# Mutating a minibinder against cilia- and flagella-associated protein 70

The target is isoform 3 of cilia- and flagella-associated protein 70, possibly a single domain of it.

Target sequence: MEQVPSAGRLVQITVTEGYDLKGFKGDTPVTFIRAEFNQVVLGDSAKITVSPEGSAKYNFTSSFEFNPEGGITSDDLAHKPVFLTVTEVLPKEKKQKEEKTLILGQAVVDLLPLLEVQS

Starting binder: EISYLEIRRILRLEPDDEIIEVKERKKSFLRIEIAGREYKIYYKYRVRVRRNGEEIEGNIFSLQ

Predicted complex (target, then binder):
């Protein structure tokens, strides 16, 4: 049975903040959140410096479209998690053209229990 | 409990990386909002790794 929301409805996930985060070499890493679902990158947050207390306010909203006829189906929602990856961005060295990154952690979010509260 | 193989996969550790310590850590979290409701997704593990003689630290969530 198809769930409400109907075709074309957005599912939104906002990462408001993180707590007690620690970086590769120090207590105040520059970090961002990458949200992924069904092997698709939904987006990256802004780069946020983690405070000395270990917190960061990302206020990052990402979304995907639920569509039972194509793309993301209700079965995908039931069986596929959202990955929220916390990544540290390291300062560039003089000879590097690209920033180096390290994965600091990953949250695996099962959407089904969180969405079942709907009537 | 999380296996060393899963730790290496999640944190994308290199073959020469050495896992030094795995601690259960229940106070670190991400606060998220879905459909107007707020949730805390706790980091389950902190992992210390030695890479090229330096220590690094990662966080690993358990599945809900």
């Amino acid at each position: 049975m198809e769930q409400v929301p109907s075709a074309g409805r957005l599912v939104q996930i906002t990462v408001t903040e993180g707590y007690d985060l620690k970086g590769f070499k120090g207590d105040t890493p520059v970090t961002f959140i990458r949200a992924e679902f069904n092997q698709v990158v939904l987006g990256d947050s802004a780069k946020i410096t983690v405070s000395p207390e270990g917190s960061a306010k990302y206020n990052f909203t990402s979304s995907f479209e639920f569509n039972p006829e194509g793309g993301i189906t209700s079965d995908d929602l039931a069986h596929k998690p959202v990955f929220l990856t916390v990544t540290e961005v390291l300062p560039k060295e003089k000879k590097q053209k690209e920033e180096k990154t390290l994965i600091l952690g990953q949250a695996v979010v099962d959407l089904l229990p969180l969405l079942e509260v709907q009537s | 409990e999380i296996s060393y193989l899963e730790i290496r996969r999640i944190l994308r550790l290199e073959p020469d990386d050495e896992i030094i310590e795995v601690k259960e850590r229940k106070k670190s979290f991400l606060r998220i909002e879905i459909a107007g409701r707020e949730y805390k997704i706790y980091y389950k593990y902190r992992v210390r790794v030695r890479r090229n003689g330096e220590e690094i630290e990662g966080n690993i969530f358990s599945l809900q």

All structures and binding changes here are computed, not measured, and reflect how a structure prediction model judges each variant's interface.

## N to D at position 59

This mutant ranks about level with the starting binder, which remains the template. On the binder's fourth strand, N59 makes a backbone hydrogen bond with target L104. D59 keeps it and adds one with target Q106. Backbone pairing needs no particular side chain, which may explain why the new charge is tolerated.

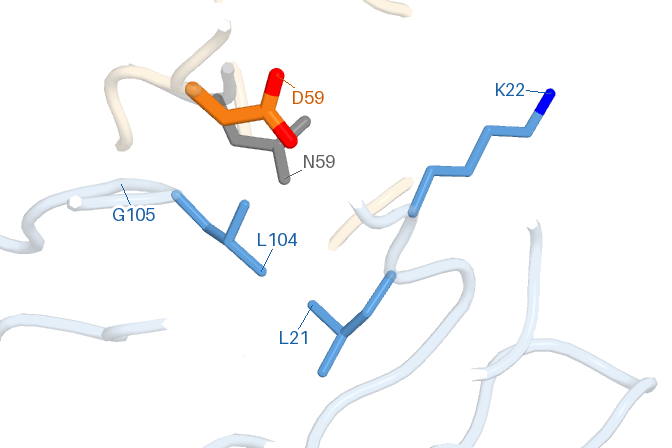
N to D at position 59 near target L21, K22, L104 and G105, with the old side chain gray, the new one orange and target residues blue. Only one of the repeated predictions is pictured each time, with dashes for its possible hydrogen bonds; the text goes by what most predictions agree on, which may be fewer bonds.

## F to E at position 29, E to W at 33, I to L at 41, G to R at 58

Together these mutations are predicted to boost binding, and the mutant becomes the template. On the second strand, E29 preserves the backbone pairing and packing with target Y19, while W33 keeps its backbone bond to target T14 and lays its ring against T16. On the third strand, L41 packs against target V109 instead of A107. R58 reaches target I103, where glycine had no side chain to offer.

Binder R9 also gains a salt bridge to target D110, although binder R31 loses one to E17. The extra packing plausibly helps, but no single mutation can take the credit.

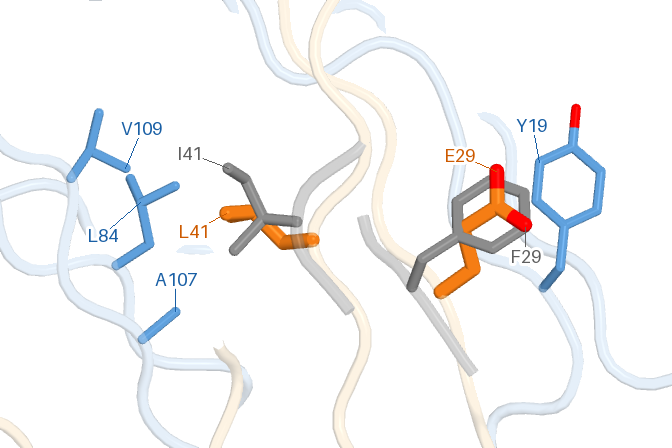
F to E at position 29 and I to L at 41, with target Y19, L84, A107 and V109.

## E to F at position 29, W to E at 33, R to L at 58

The mutant comes out behind in the prediction and is dropped. F29 and L58 still touch target Y19 and I103, but E33 gives up the packing on target T16. The binder's helix also loses the R9 salt bridge and I10's contacts with target Q106 and A107. These losses may account for the decline.

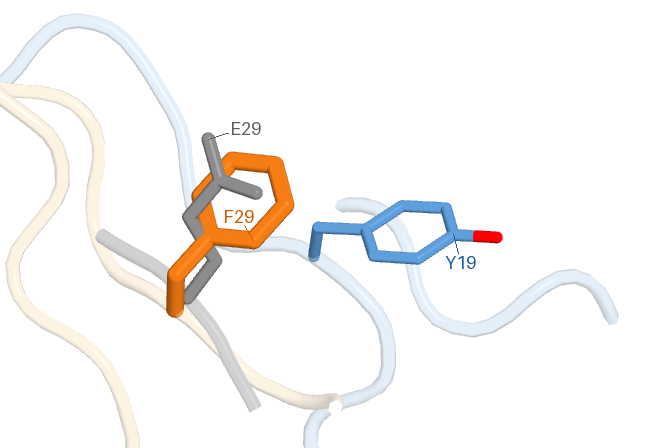
E to F at position 29, beside target Y19.

## E to N at position 14

Predicted binding is essentially unchanged, so the template stays. Neither side chain at this loop position makes a lasting contact with the target, consistent with its charge mattering little.

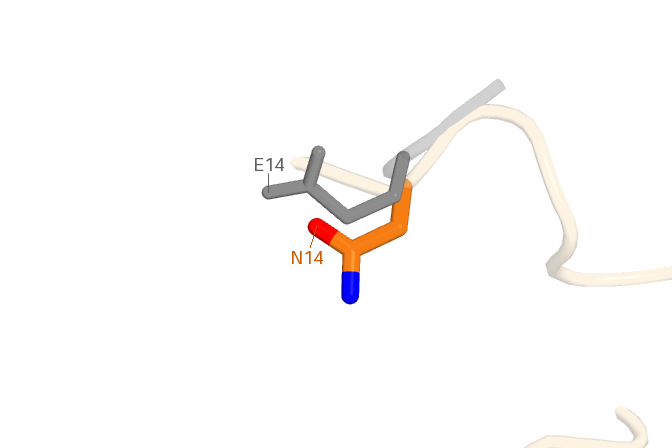
E to N at position 14, with no target residue close enough to draw.

## R to S at position 9, A to L at 35, R to I at 58

This combination is predicted to diminish binding and is not kept. In the helix, R9 packs against target V108 and pairs with D110, whereas the short S9 only grazes F83. Binder I10 and L11 lose contacts too, and I58 merely brushes target I103. The loop residue L35 gains hydrophobic contact with target L114 and L115, but any benefit seems outweighed by the losses.

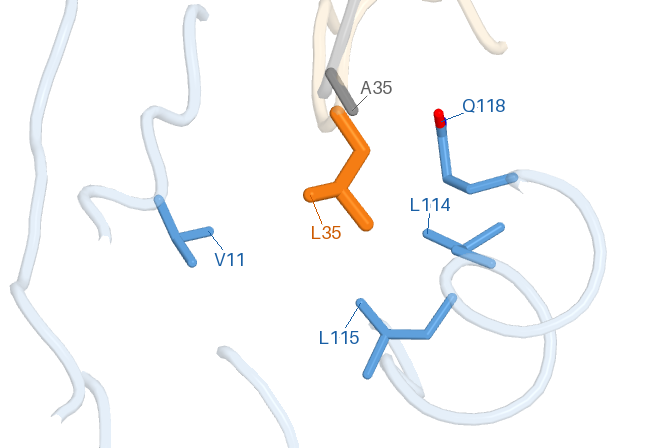
A to L at position 35, with target V11, L114, L115 and Q118.

## R to F at position 9, E to L at 57

The pair ranks far worse, leaving the template in place. No reliable binding arrangement emerges, so the new contacts are unknown. E57 has little contact with the target to lose, while a phenylalanine cannot replace R9's salt bridge to target D110. That makes position 9 the likelier cause, though it is not tested alone.

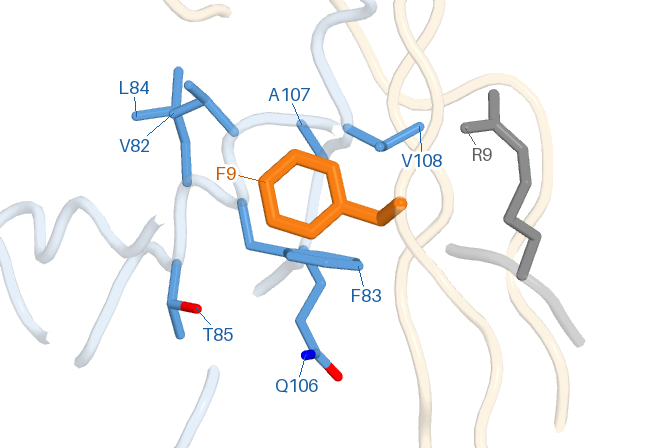
R to F at position 9, overlaid on the template's pose, near target F83, Q106, A107 and V108.

## S to K at position 28

This single mutation is predicted to destabilize the complex severely and is discarded. In the template, S28 hydrogen-bonds to the backbone of target D20 and sits against D20 and L21. The mutant cannot be placed with confidence. Lysine might seem a good partner for an aspartate, but there may be too little room for so long a side chain.

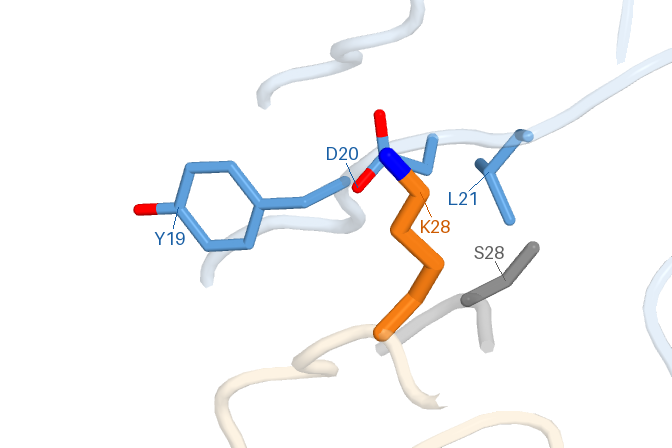
S to K at position 28, overlaid on the template's pose, with target Y19, D20 and L21.

## S to G at position 28, Y to E at 43

The mutant comes out ahead in the prediction and becomes the template. G28 gives up serine's hydrogen bond, and E43 on the third strand gives up tyrosine's packing against target L21. Binder L30 and F61 now contact L21 instead, and binder E57 reaches target F24. Smaller side chains may let the neighbors settle around that leucine, though the two mutations' effects cannot be separated.

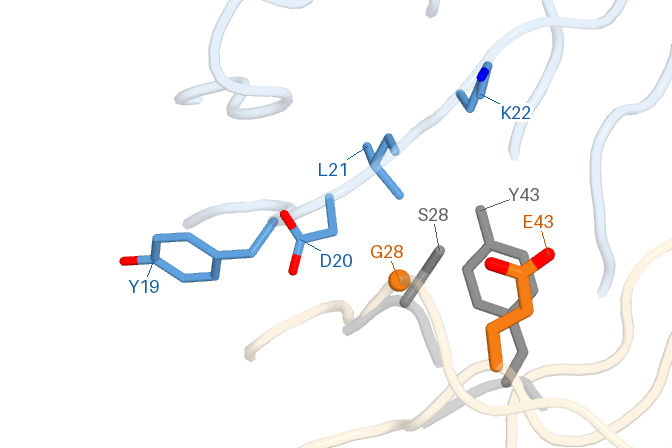
S to G at position 28 and Y to E at 43, with target Y19, D20, L21 and K22.

## L to E at position 41, E to H at 57, F to Y at 61

Predicted binding diminishes sharply, and the template is retained. E41 loses leucine's contact with target V109, and H57 loses the contact with target F24. Y61 keeps phenylalanine's contacts and adds packing on target V86 and Q106. Putting a charge in place of a hydrophobic contact at position 41 is a plausible cause, although the other mutations may contribute.

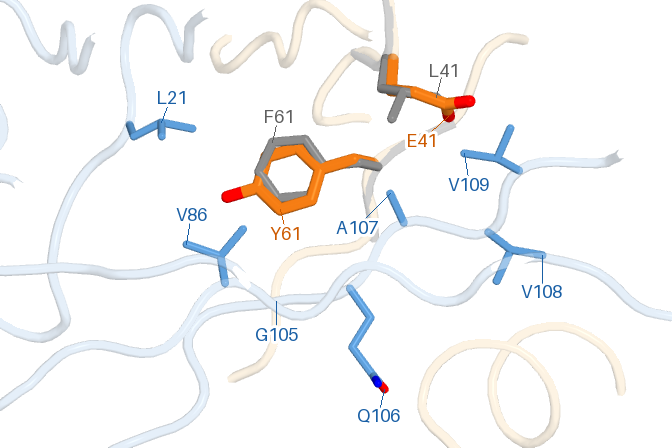
F to Y at position 61 and L to E at 41, with target L21, V86 and G105 through V109.

## L to Q at position 11, E to K at 29, R to H at 31, R to Q at 37

This mutant ranks much worse, has no dependable modelled position on the target, and is set aside. In the template, L11 packs against target Q106, while E29 and R31 pair through their backbones with target Y19, T16 and E17. R37 has no lasting contact. The helix and the second strand may both be disturbed, but the cause cannot be pinned down.

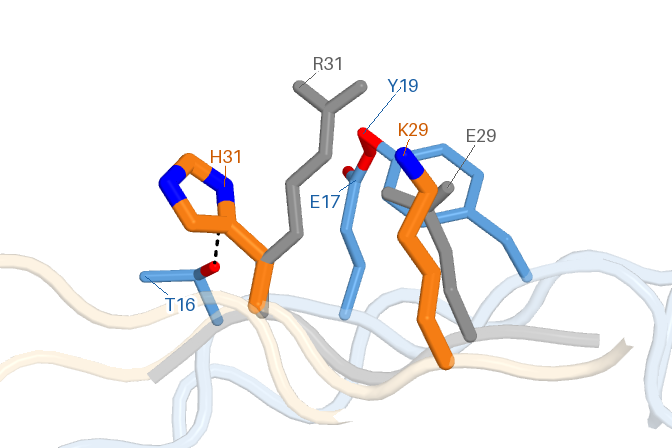
R to H at position 31 and E to K at 29, with target T16, E17 and Y19.

## R to L at position 12, G to P at 28, W to E at 33

These mutations are predicted to destabilize the complex greatly, and none is kept. Again the model finds no convincing fit. Leucine cannot form the salt bridge that the loop residue R12 makes with target E36. Proline restricts the backbone next to the strand pairing, and E33 removes a large ring beside target T14. Any of these could contribute.

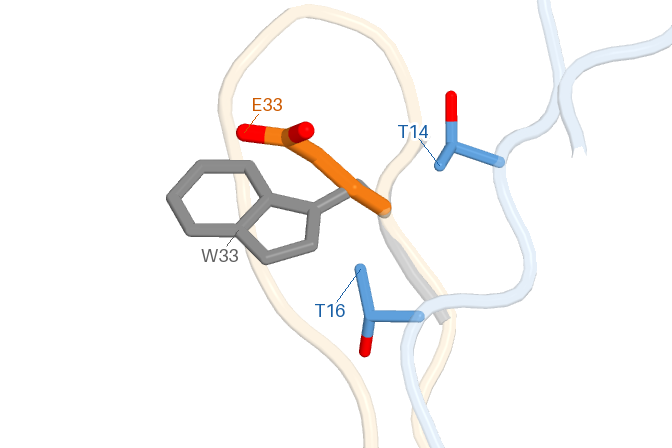
W to E at position 33, with target T14 and T16.

## N to S at position 59

Serine is predicted to stabilize the complex and enters the template. It keeps the backbone bonds to target L104 and Q106 while losing asparagine's side-chain bond to the L104 backbone. Elsewhere, binder R31 regains its salt bridge with target E17, and binder E57 leaves F24. The smaller residue may fit more easily, but the local contacts do not explain the gain.

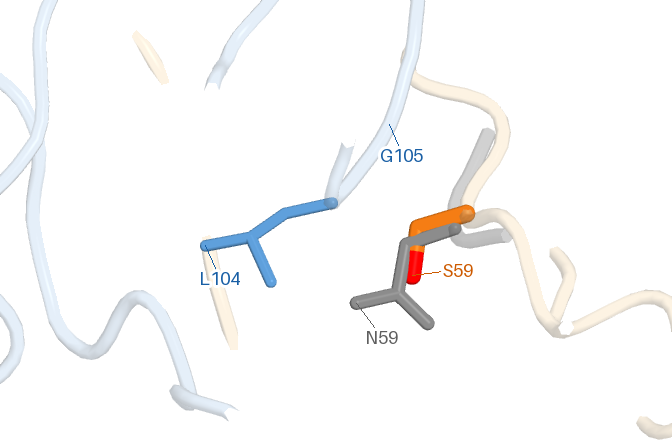
N to S at position 59, with target L104 and G105.

## E to N at position 14, A to L at 35, S to V at 62

The mutant ranks better, and all three mutations are carried forward. A35 hardly reaches target L115, whereas L35 packs against both L114 and L115 and its backbone hydrogen-bonds to Q118. N14 and V62 make no lasting target contact. Covering the two helical leucines is the likeliest benefit, though L35 is not tested alone. Unlike the earlier L35 mutant, this one has R9, which regains its salt bridge with target D110.

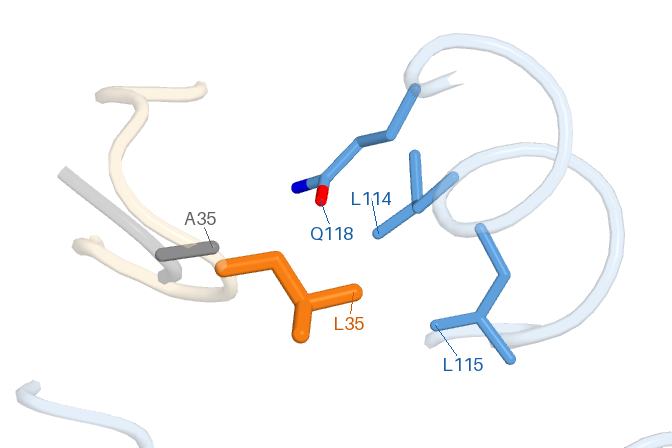
A to L at position 35, with target L114, L115 and Q118.

## I to Y at position 10, R to S at 12, G to S at 28, S to A at 59

This set falls behind the template in the prediction and is dropped. S12 loses arginine's salt bridge to target E36 and most of its contact with F83. Y10 shifts from target Q106 to A107 while still touching V108. S28 packs against target D20 and L21, and A59 keeps the backbone pairing. The missing salt bridge is one candidate explanation.

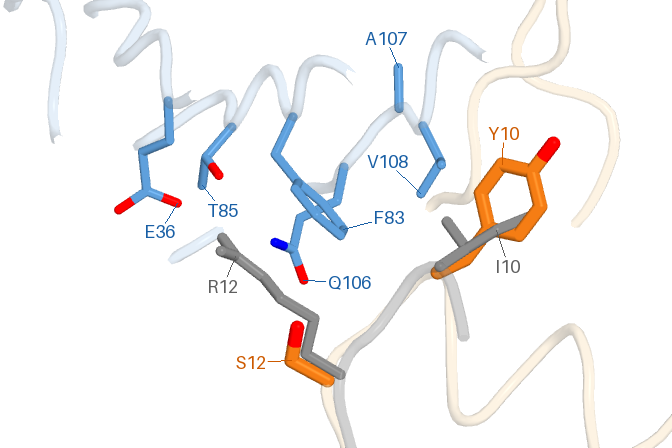
I to Y at position 10 and R to S at 12, with target E36, F83, T85 and Q106 through V108.

## R to K at position 12, G to S at 28, R to L at 58

Binding is predicted to diminish greatly, so the template stands. K12 preserves the salt bridge to target E36 but not the packing on F83, which may suit arginine's flat guanidinium group better. S28 makes only glancing contact, and L58 moves from target I103 to L104. Binder R9, R46 and F61 also lose their respective contacts with target D110, L104 and L21, suggesting a disturbance across the interface.

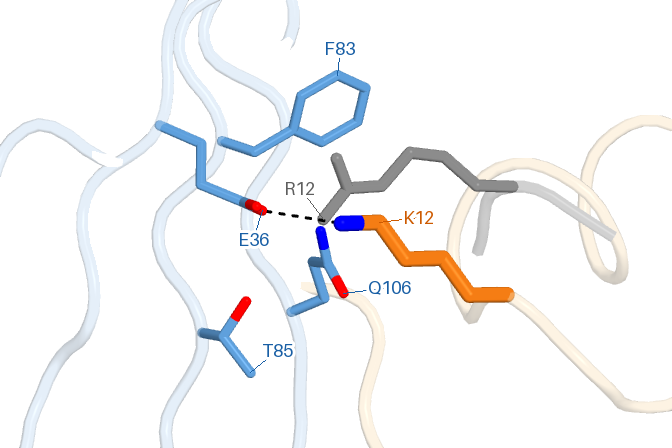
R to K at position 12, with target E36, F83, T85 and Q106.

## R to V at position 58

The mutant ranks about the same, and the template keeps R58. Valine still packs against target I103 and also touches G105. This suggests that position 58 supplies packing and does not need a positive charge.

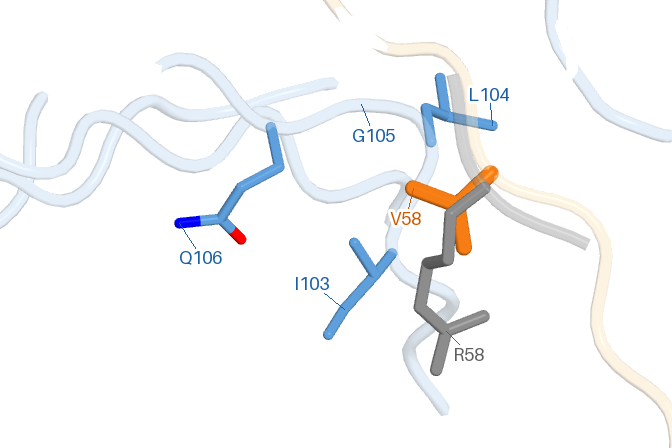
R to V at position 58, with target I103 through Q106.

## L to E at position 41

On its own, this mutation is predicted to destabilize the complex substantially, and it is not adopted. L41 packs against target V109, but E41 makes no lasting target contact. Binder L30 and Y39 also lose their contacts with target V86 and L114, despite some new packing nearby. A carboxylate probably pays a high price for shedding water beside this hydrophobic surface, which could also explain the earlier E41 mutant.

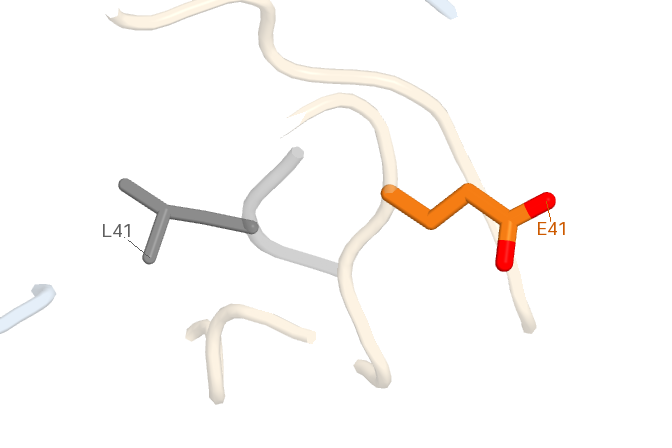
L to E at position 41, with the old binder overlaid on the new pose and no target residue close enough to draw.

## What the predictions favor against this target

The best design is the template that gained N14, L35 and V62. It ranks far better than the starting binder, and its interface is predicted with confidence.

Final binder: EISYLEIRRILRLNPDDEIIEVKERKKGELRIWILGREYKLYEKYRVRVRRNGEEIERSIFVLQ

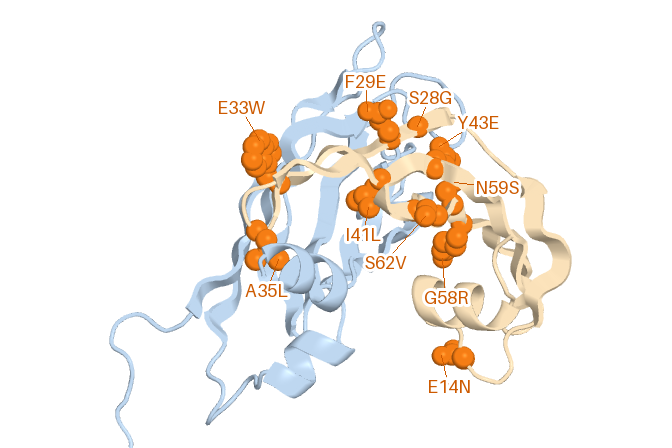
The final complex, with the target pale blue, the binder pale orange and side chains that differ from the start as orange spheres.

The predictions favor a binder that pairs with two target strands. Binder positions 29, 31 and 33 make backbone bonds along target T14 to Y19, and positions 59 and 61 do so with target L104 and Q106. Serine is preferred over asparagine at 59, and tryptophan at 33 appears in every improved design.

Hydrophobic side chains carry the packing. Binder L30 and F61 meet target V86, I32 and L41 meet V109, and L35 and Y39 cover the target helix around L114. Position 58 can reach target I103 with either arginine or valine. Arginines at binder positions 9 and 12 form salt bridges with target D110 and E36, and every mutant replacing either ranks worse, though always alongside other mutations.

Position 28 appears to need a small residue, with glycine in the best design. The clearest things to avoid, each supported by a single mutation, are lysine at 28 and glutamate at 41.